# A minibinder against RidA

The target was the bacterial enamine deaminase RidA.

Target sequence: MAVAGTTGSGDNVAAQARDALRRIEIALTQAGAALTDVVRTRIYITDIDRWREVGDVHAEVFGEVRPVATMVEVSALISPELLVEIEADAYLADAYADS

Starting binder sequence: GIVSLAYLPHGPRVLYEEMVDLYAPADPNSPEWVRLSTVVLMIYLDVEPGESEESIRRRLMREFEARKEEVVREAAERYGVRPEDIEVRFVPQ

Predicted starting complex, target first:
Amino acid sequence: MAVAGTTGSGDNVAAQARDALRRIEIALTQAGAALTDVVRTRIYITDIDRWREVGDVHAEVFGEVRPVATMVEVSALISPELLVEIEADAYLADAYADS
Amino acid sequence: GIVSLAYLPHGPRVLYEEMVDLYAPADPNSPEWVRLSTVVLMIYLDVEPGESEESIRRRLMREFEARKEEVVREAAERYGVRPEDIEVRFVPQ
């Protein structure tokens, strides 16, 4: 199961990353999954020099989950105010279409 | 590149972070290289009880090489270049 690239609101990259992860959790919950089911994340960031700001948020949210993570610098996102976009892949051992 | 080792508060774990630049030729006939992107690889390893520093380093290197290969393939697809044309250059941190 994959959550498509997700952005969030916020005045800085850390705030946007935190909100993006909150929205990812909502999407996972609606699909019958949880953050603990996430096995991989990908992070797209417009200013790679700020990677630790996002990395710290990621570690706070996923420190016990330990997904494989990659952060990639991109030249732009959909809008200039957007600084970060996050994808998440989750694995559900017993997934059914209806719930 | 530089190996950084960190312990997280949730137990005996190692965090390995490495920043790399991905380069490719500007075109097939050009000696000029252009930077496609910069990538940070974040690898978490659970440390085995009594595991030596050398064993930890070996496991980190194995994971790093696998992730580097994956990043190159994804960049090749994203930027429309061949994976073998991508050069990975470490960025000092």
């Amino acid at each position: 199961m994959a959550v498509a690239g997700t952005t969030g609101s916020g005045d800085n990259v850390a705030a946007q990353a935190r909100d993006a992860l909150r929205r990812i959790e909502i999407a996972l919950t609606q699909a019958g999954a949880a953050l603990t089911d996430v096995v991989r994340t990908r992070i797209y960031i417009t200013d790679i020099d700020r990677w630790r700001e996002v990395g710290d948020v990621h570690a706070e949210v996923f420190g016990e989950v330990r997904p494989v993570a990659t952060m990639v610098e991109v030249s732009a996102l959909i809008s200039p105010e957007l600084l970060v976009e996050i994808e998440a892949d989750a694995y559900l051992a017993d997934a059914y279409a209806d719930s | 590149g530089i190996v950084s080792l960190a312990y997280l508060p949730h137990g005996p774990r190692v965090l390995y972070e490495e920043m790399v630049d991905l380069y490719a030729p500007a075109d097939p006939n050009s000696p000029e290289w252009v930077r496609l992107s910069t990538v940070v690889l974040m690898i978490y390893l659970d440390v085995e009880p009594g595991e030596s520093e050398e064993s930890i380093r070996r496991r980190l290197m194995r994971e790093f090489e696998a992730r580097k290969e994956e990043v190159v393939r994804e960049a090749a697809e994203r930027y429309g270049v061949r994976p073998e044309d991508i050069e990975v250059r470490f960025v000092p941190q």

All structures and outcomes here are computed predictions, plausible but untested by experiment.

## Helix 1 and the pairing strand

The first variant, E74Q in the binder's helix 1, was predicted to bind worse than the starting design. E74 had formed a salt bridge with target R42, and glutamine has a similar shape without the charge. The variant could not be placed reliably on the target, so it was unclear whether charge was the cause.

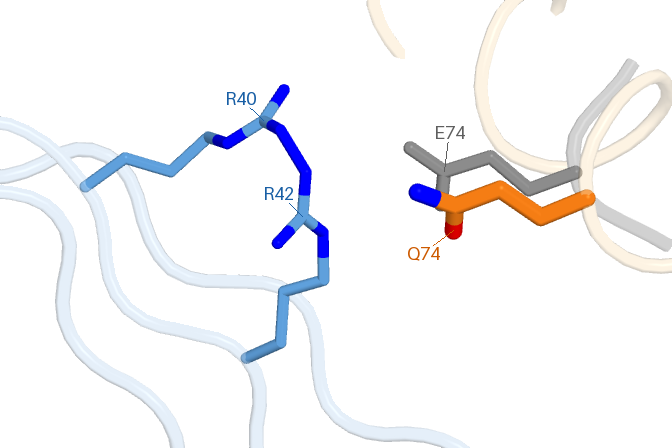
E74Q beside target R40 and R42, with the old side chain in gray, the new one in orange and target residues in blue. Here and below, any dashes link polar atoms that lie close in one sampled model; some don't hold up in repeat predictions, and the text doesn't count them.

With S37Q, in binder strand 2, the modelled interface deteriorated. The serine had hydrogen-bonded to the backbone of target E73. No dependable complex emerged with glutamine, whose polar group may sit too far out to make that short-range bond.

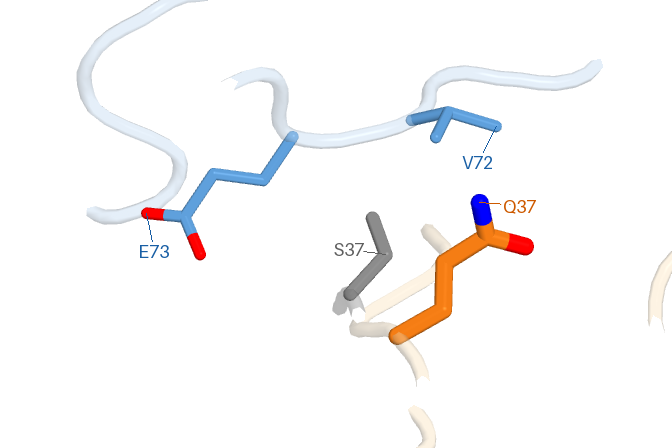
S37Q with target V72 and E73.

V40I, further along the strand, gave a poorer predicted binder. V40 had rested against target I48 and W51 while its backbone paired with target M71. Isoleucine adds just one carbon and might fit those neighbours awkwardly, but its position was too uncertain to tell.

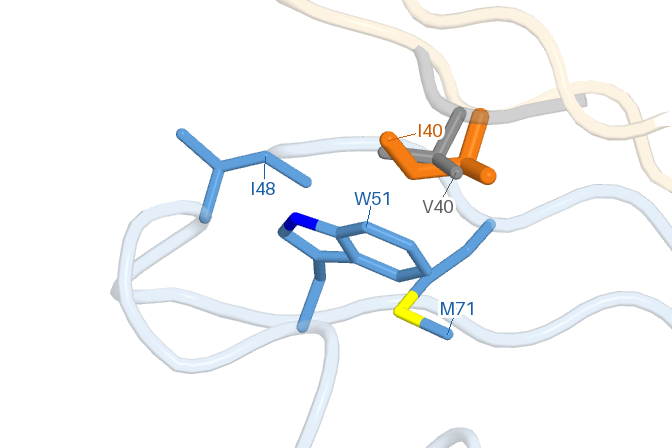
V40I near target I48, W51 and M71.

A variant combining S37R, E70D and Q93I was expected to be a weaker binder. Beforehand, binder S37 had bonded to the target backbone, E70 had formed salt bridges with target R40 and R42, and Q93 had grazed target W51. Aspartate's shorter reach or arginine's bulk could have interfered, but without a reliable complex no single mutation could be blamed.

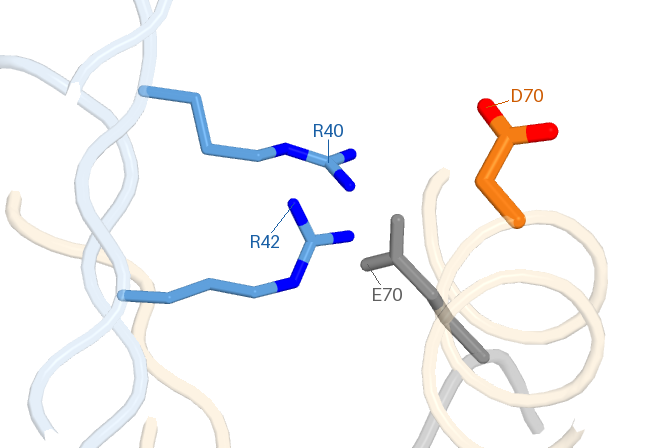
E70D with target R40 and R42, the variant overlaid on the earlier design's pose.

Together, T38W and Q93I were predicted to be harmful. Binder T38 had lain against target I48 and E73 and paired with the E73 backbone. The new arrangement was unresolved, though replacing a small, strand-favoring threonine with a large indole could plausibly disturb that pairing. The starting sequence remained the working design.

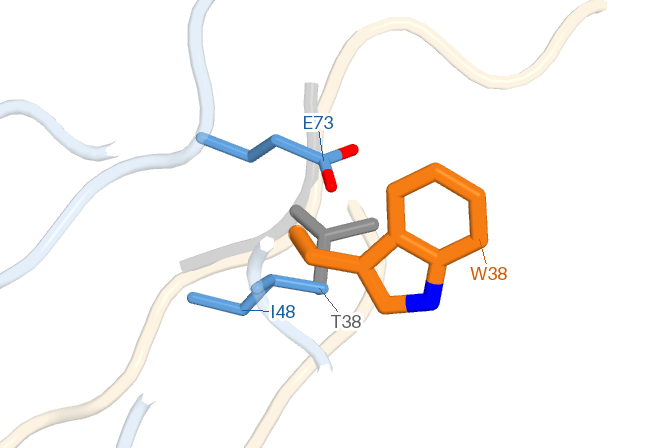
T38W beside target I48 and E73.

## Around the target helix bearing W51

The modelled interface improved with E17Y, in binder strand 1. Glutamate had touched target W51 and formed a salt bridge with target R52. Tyrosine gave up the bridge, kept W51 and reached target G55. Elsewhere, binder M42 met target H58, and binder Y44 hydrogen-bonded to the backbone of target H58 and A59. An aromatic ring probably suits this patch, where glycine leaves the helix surface open beside a tryptophan. E17Y entered the working design.

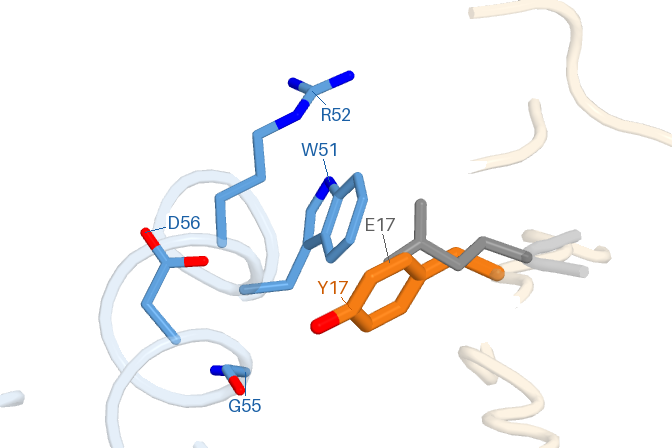
E17Y with target W51, R52, G55 and D56.

Y17R with E74D was predicted to bind far worse. One mutation replaced the ring lying on target W51 and G55 with a flexible, positive side chain, and the other shortened the acid that had paired with target R42. Either could have contributed, and the variant had no trustworthy placement to examine.

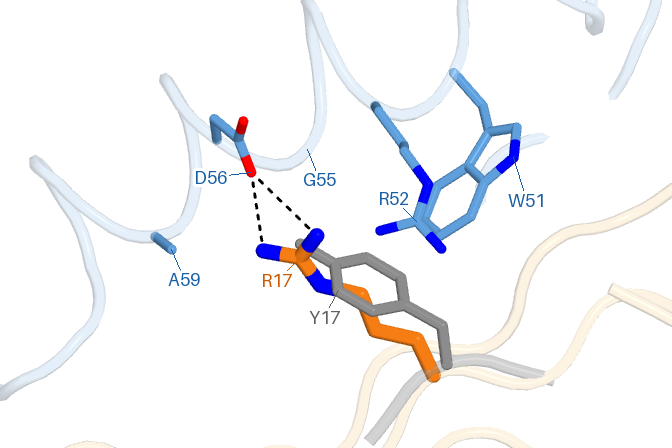
Y17R near target W51, R52, G55, D56 and A59.

L15G, also in strand 1, made a poorer predicted binder. Leucine had only brushed target A59, and glycine made no lasting contact. Although binder L41 gained contact with target T70, binder R13 lost a salt bridge to target E64, and binder Y17 and M42 left target G55 and H58, respectively. Glycine's flexibility may have loosened a strand that positions other side chains.

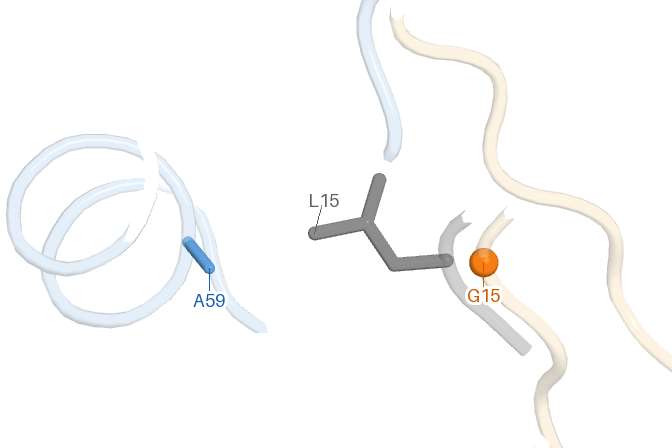
L15G beside target A59.

The combination of L8K, T38K and M42S was expected to be a much weaker binder. Binder L8 had made no regular contact, but T38 had leaned on target I48 and M42 on target H58 and A69, both within the paired strand. A charge at 38 and a small polar group at 42 would probably cover this largely nonpolar surface poorly. No credible complex was obtained, and the individual effects could not be separated.

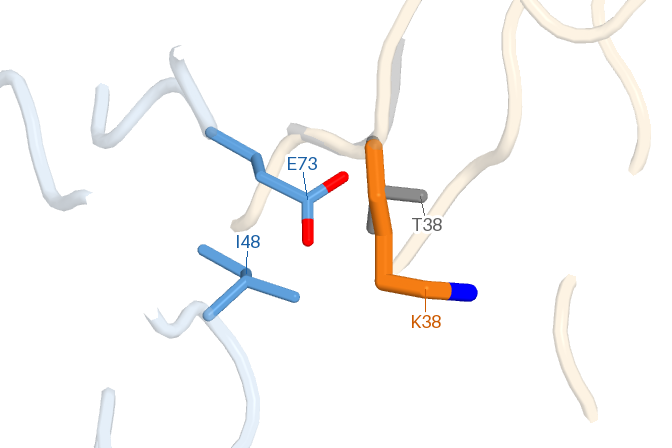
T38K with target I48 and E73.

V14Q together with M42F was predicted to bind better. Binder position 14, in a loop, had no consistent target contact before or after. Phenylalanine kept methionine's contacts with target H58 and A69, including the backbone bond to A69, and added target I43, G55 and M71. Binder L41 also met target T70, while binder Y17 left target G55, V40 left target I48, and binder Y44 lost its bond to the target H58 backbone. Fuller filling of the space between the target's helix and strands is a likely explanation, although M42F was never tried alone. Both mutations were carried forward.

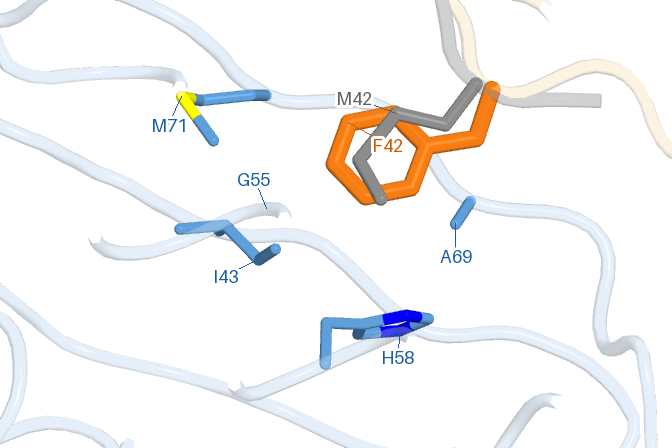
M42F among target I43, G55, H58, A69 and M71.

The modelled interface deteriorated sharply with P9Y, S37A and F90Y. Binder positions 9 and 90 did not engage the target in either form. Alanine lacked the hydroxyl that had bonded to the target E73 backbone and merely skimmed target V72. Among other shifts, binder F42 moved from target I43 and H58 to W51, and binder L41 left target T70. The missing hydroxyl is a reasonable suspect, consistent with S37Q, but its share was not isolated.

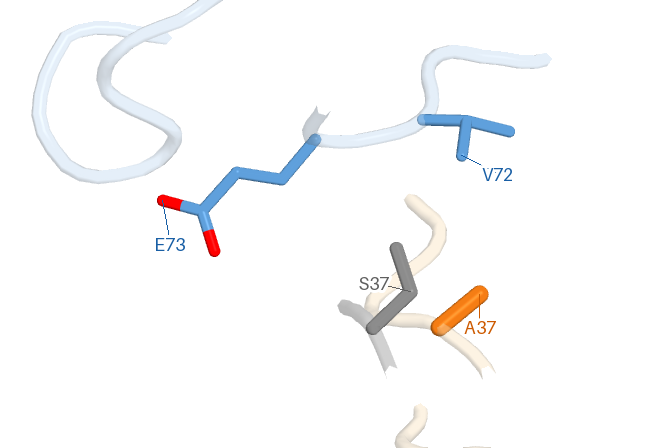
S37A beside target V72 and E73.

On its own, Y17V was predicted to be harmful. Valine still touched target W51, and binder V40 and Y44 even gained contacts with target I48 and H58, respectively. The contacts therefore did not explain the result, though a small branched side chain may cover tryptophan less fully than a ring does.

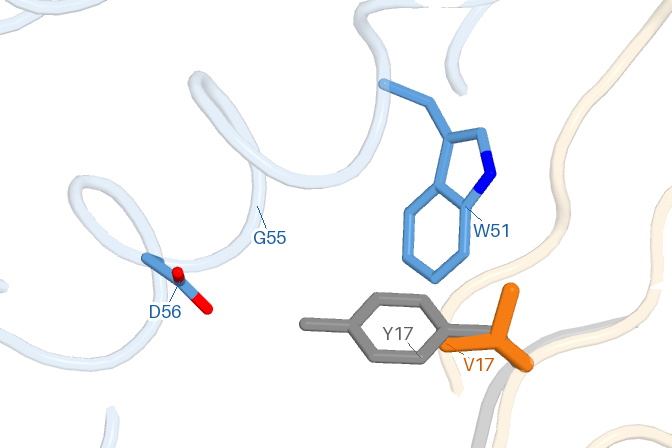
Y17V with target W51, G55 and D56.

## The target's strands and the surrounding rim

R67M, in binder helix 1, was predicted to bind worse. Arginine had lain against target V68 and hydrogen-bonded to target T70 and the backbone of target A69, despite the nearby positive charge of target R40. Methionine retained only the V68 contact, and binder F42 shifted from target I43 toward W51. The hydrogen bonds were apparently worth more than relief from charge repulsion.

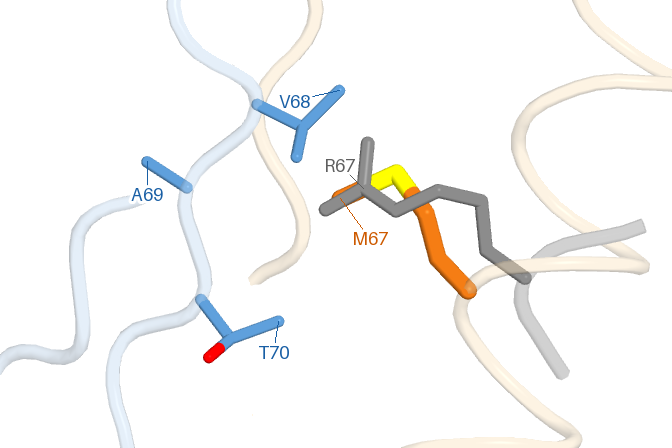
R67M near target V68, A69 and T70.

P9Y, E18V and D27G jointly produced a better predicted binder. None of these binder positions held a persistent target contact before or after, and the only gain was a hydrogen bond from the backbone of binder T38 to target E73. The effect may have been indirect, since valine favors strands and glycine can ease a tight loop, but the contacts could not assign credit. All three joined the working design.

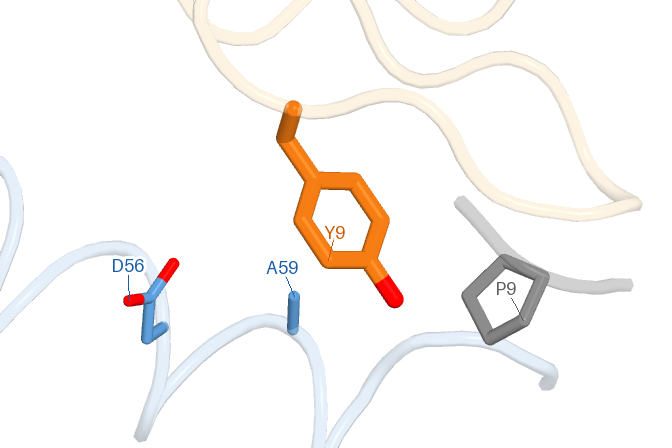
P9Y with target D56 and A59, the old binder overlaid on the new pose.

The E70Y variant was expected to be a weaker binder. Glutamate's salt bridges with target R40 and R42 gave way to a tyrosine hydrogen bond with R42, and binder T38 lost its newly gained bond to target E73. A carboxylate probably complements these neighbouring arginines better than a neutral hydroxyl can.

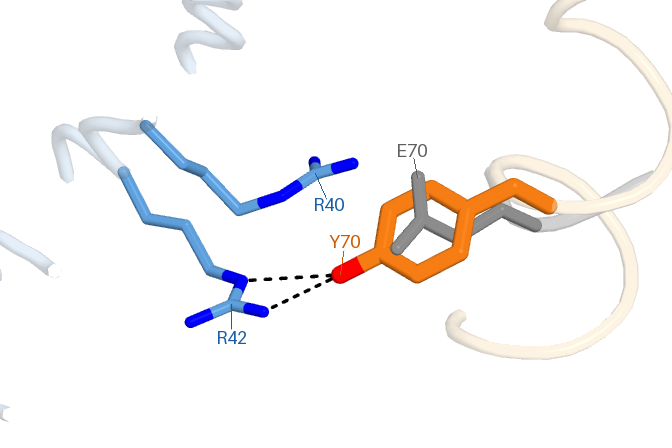
E70Y beside target R40 and R42.

When Y9R, Y17S and V40R were combined, the modelled interface deteriorated. Binder R9 found no stable partner, and S17 still touched target W51. The binder's new R40 preserved the backbone pairing and lay against target I48 and M71 as well as W51. Binder residues 6 to 8 picked up contacts with target W51 and R52, but binder M19 left W51, F42 left target H58, and T38 lost its added bond to target E73. This suggests a less favorable seating against the target helix, with no one mutation clearly responsible.

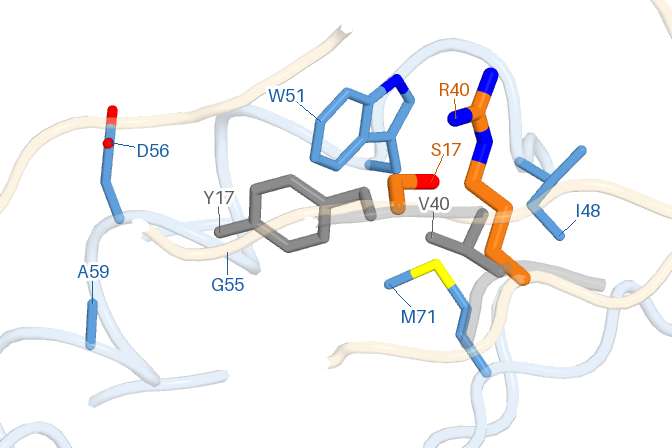
V40R and Y17S with target I48, W51, G55, D56, A59 and M71.

Y9T with E74R was predicted to be harmless, leaving binding about the same. Binder position 9 again had no regular contact. At binder position 74, arginine lost the salt bridge but rested against target R42 despite their like charges. Arginines can stack, which may have offset the loss, so an acid did not appear essential here. The working design was kept unchanged.

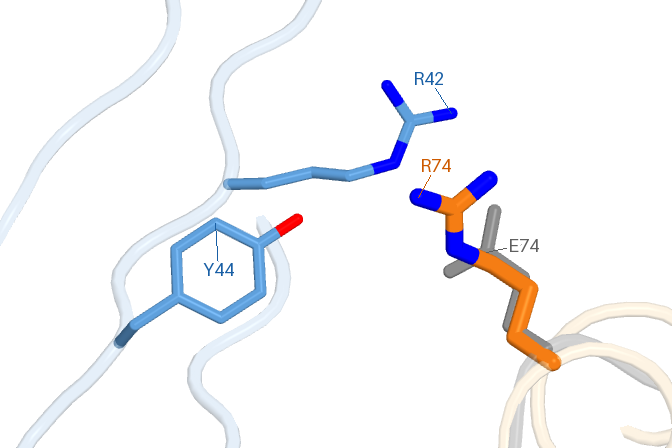
E74R beside target R42 and Y44.

## The whole interface

The best design carried P9Y, V14Q, E17Y, E18V, D27G and M42F. It was predicted to bind far better than the starting design, and its interface was modelled with confidence.

Final binder sequence: GIVSLAYLYHGPRQLYYVMVDLYAPAGPNSPEWVRLSTVVLFIYLDVEPGESEESIRRRLMREFEARKEEVVREAAERYGVRPEDIEVRFVPQ

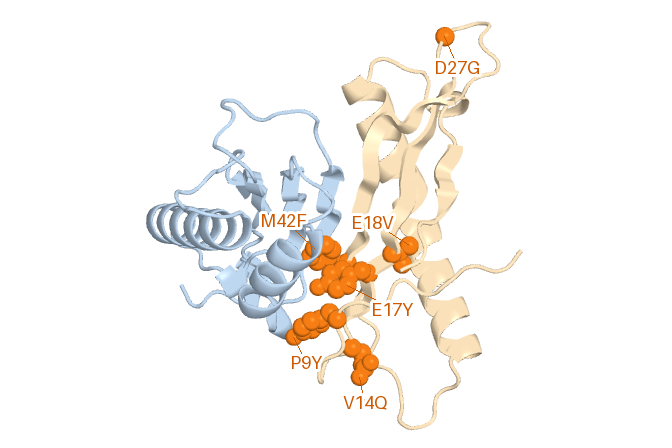
The final complex, with the target in pale blue, the binder in pale orange and side chains that differ from the start as orange spheres.

The predictions favored a binder that extends the target's sheet, with the backbones of binder positions 38, 40 and 42 pairing with target E73, M71 and A69. Along that strand, they preferred serine at 37 to bond with the target backbone, and compact, branched threonine and valine at 38 and 40. Aromatic rings suited the region around the target helix: binder Y17 lay on target W51 alongside binder M19, and binder F42, introduced together with V14Q, reached between the helix and strands.

In binder helix 1, the predictions favored arginine at 67 for hydrogen bonds to target A69 and T70, and glutamate at 70 opposite target R40 and R42. Binder position 74 was less clear-cut, since glutamine was unfavorable but arginine was tolerated alongside Y9T. The changes to avoid, by these predictions, were removing the hydroxyl at binder position 37, the ring at 17 or the charged groups at 67 and 70, putting isoleucine at 40, and placing glycine at 15 in strand 1. Bulky or positive residues at 38 and 40, and serine at 42, also fared poorly, though they were tried only in combinations.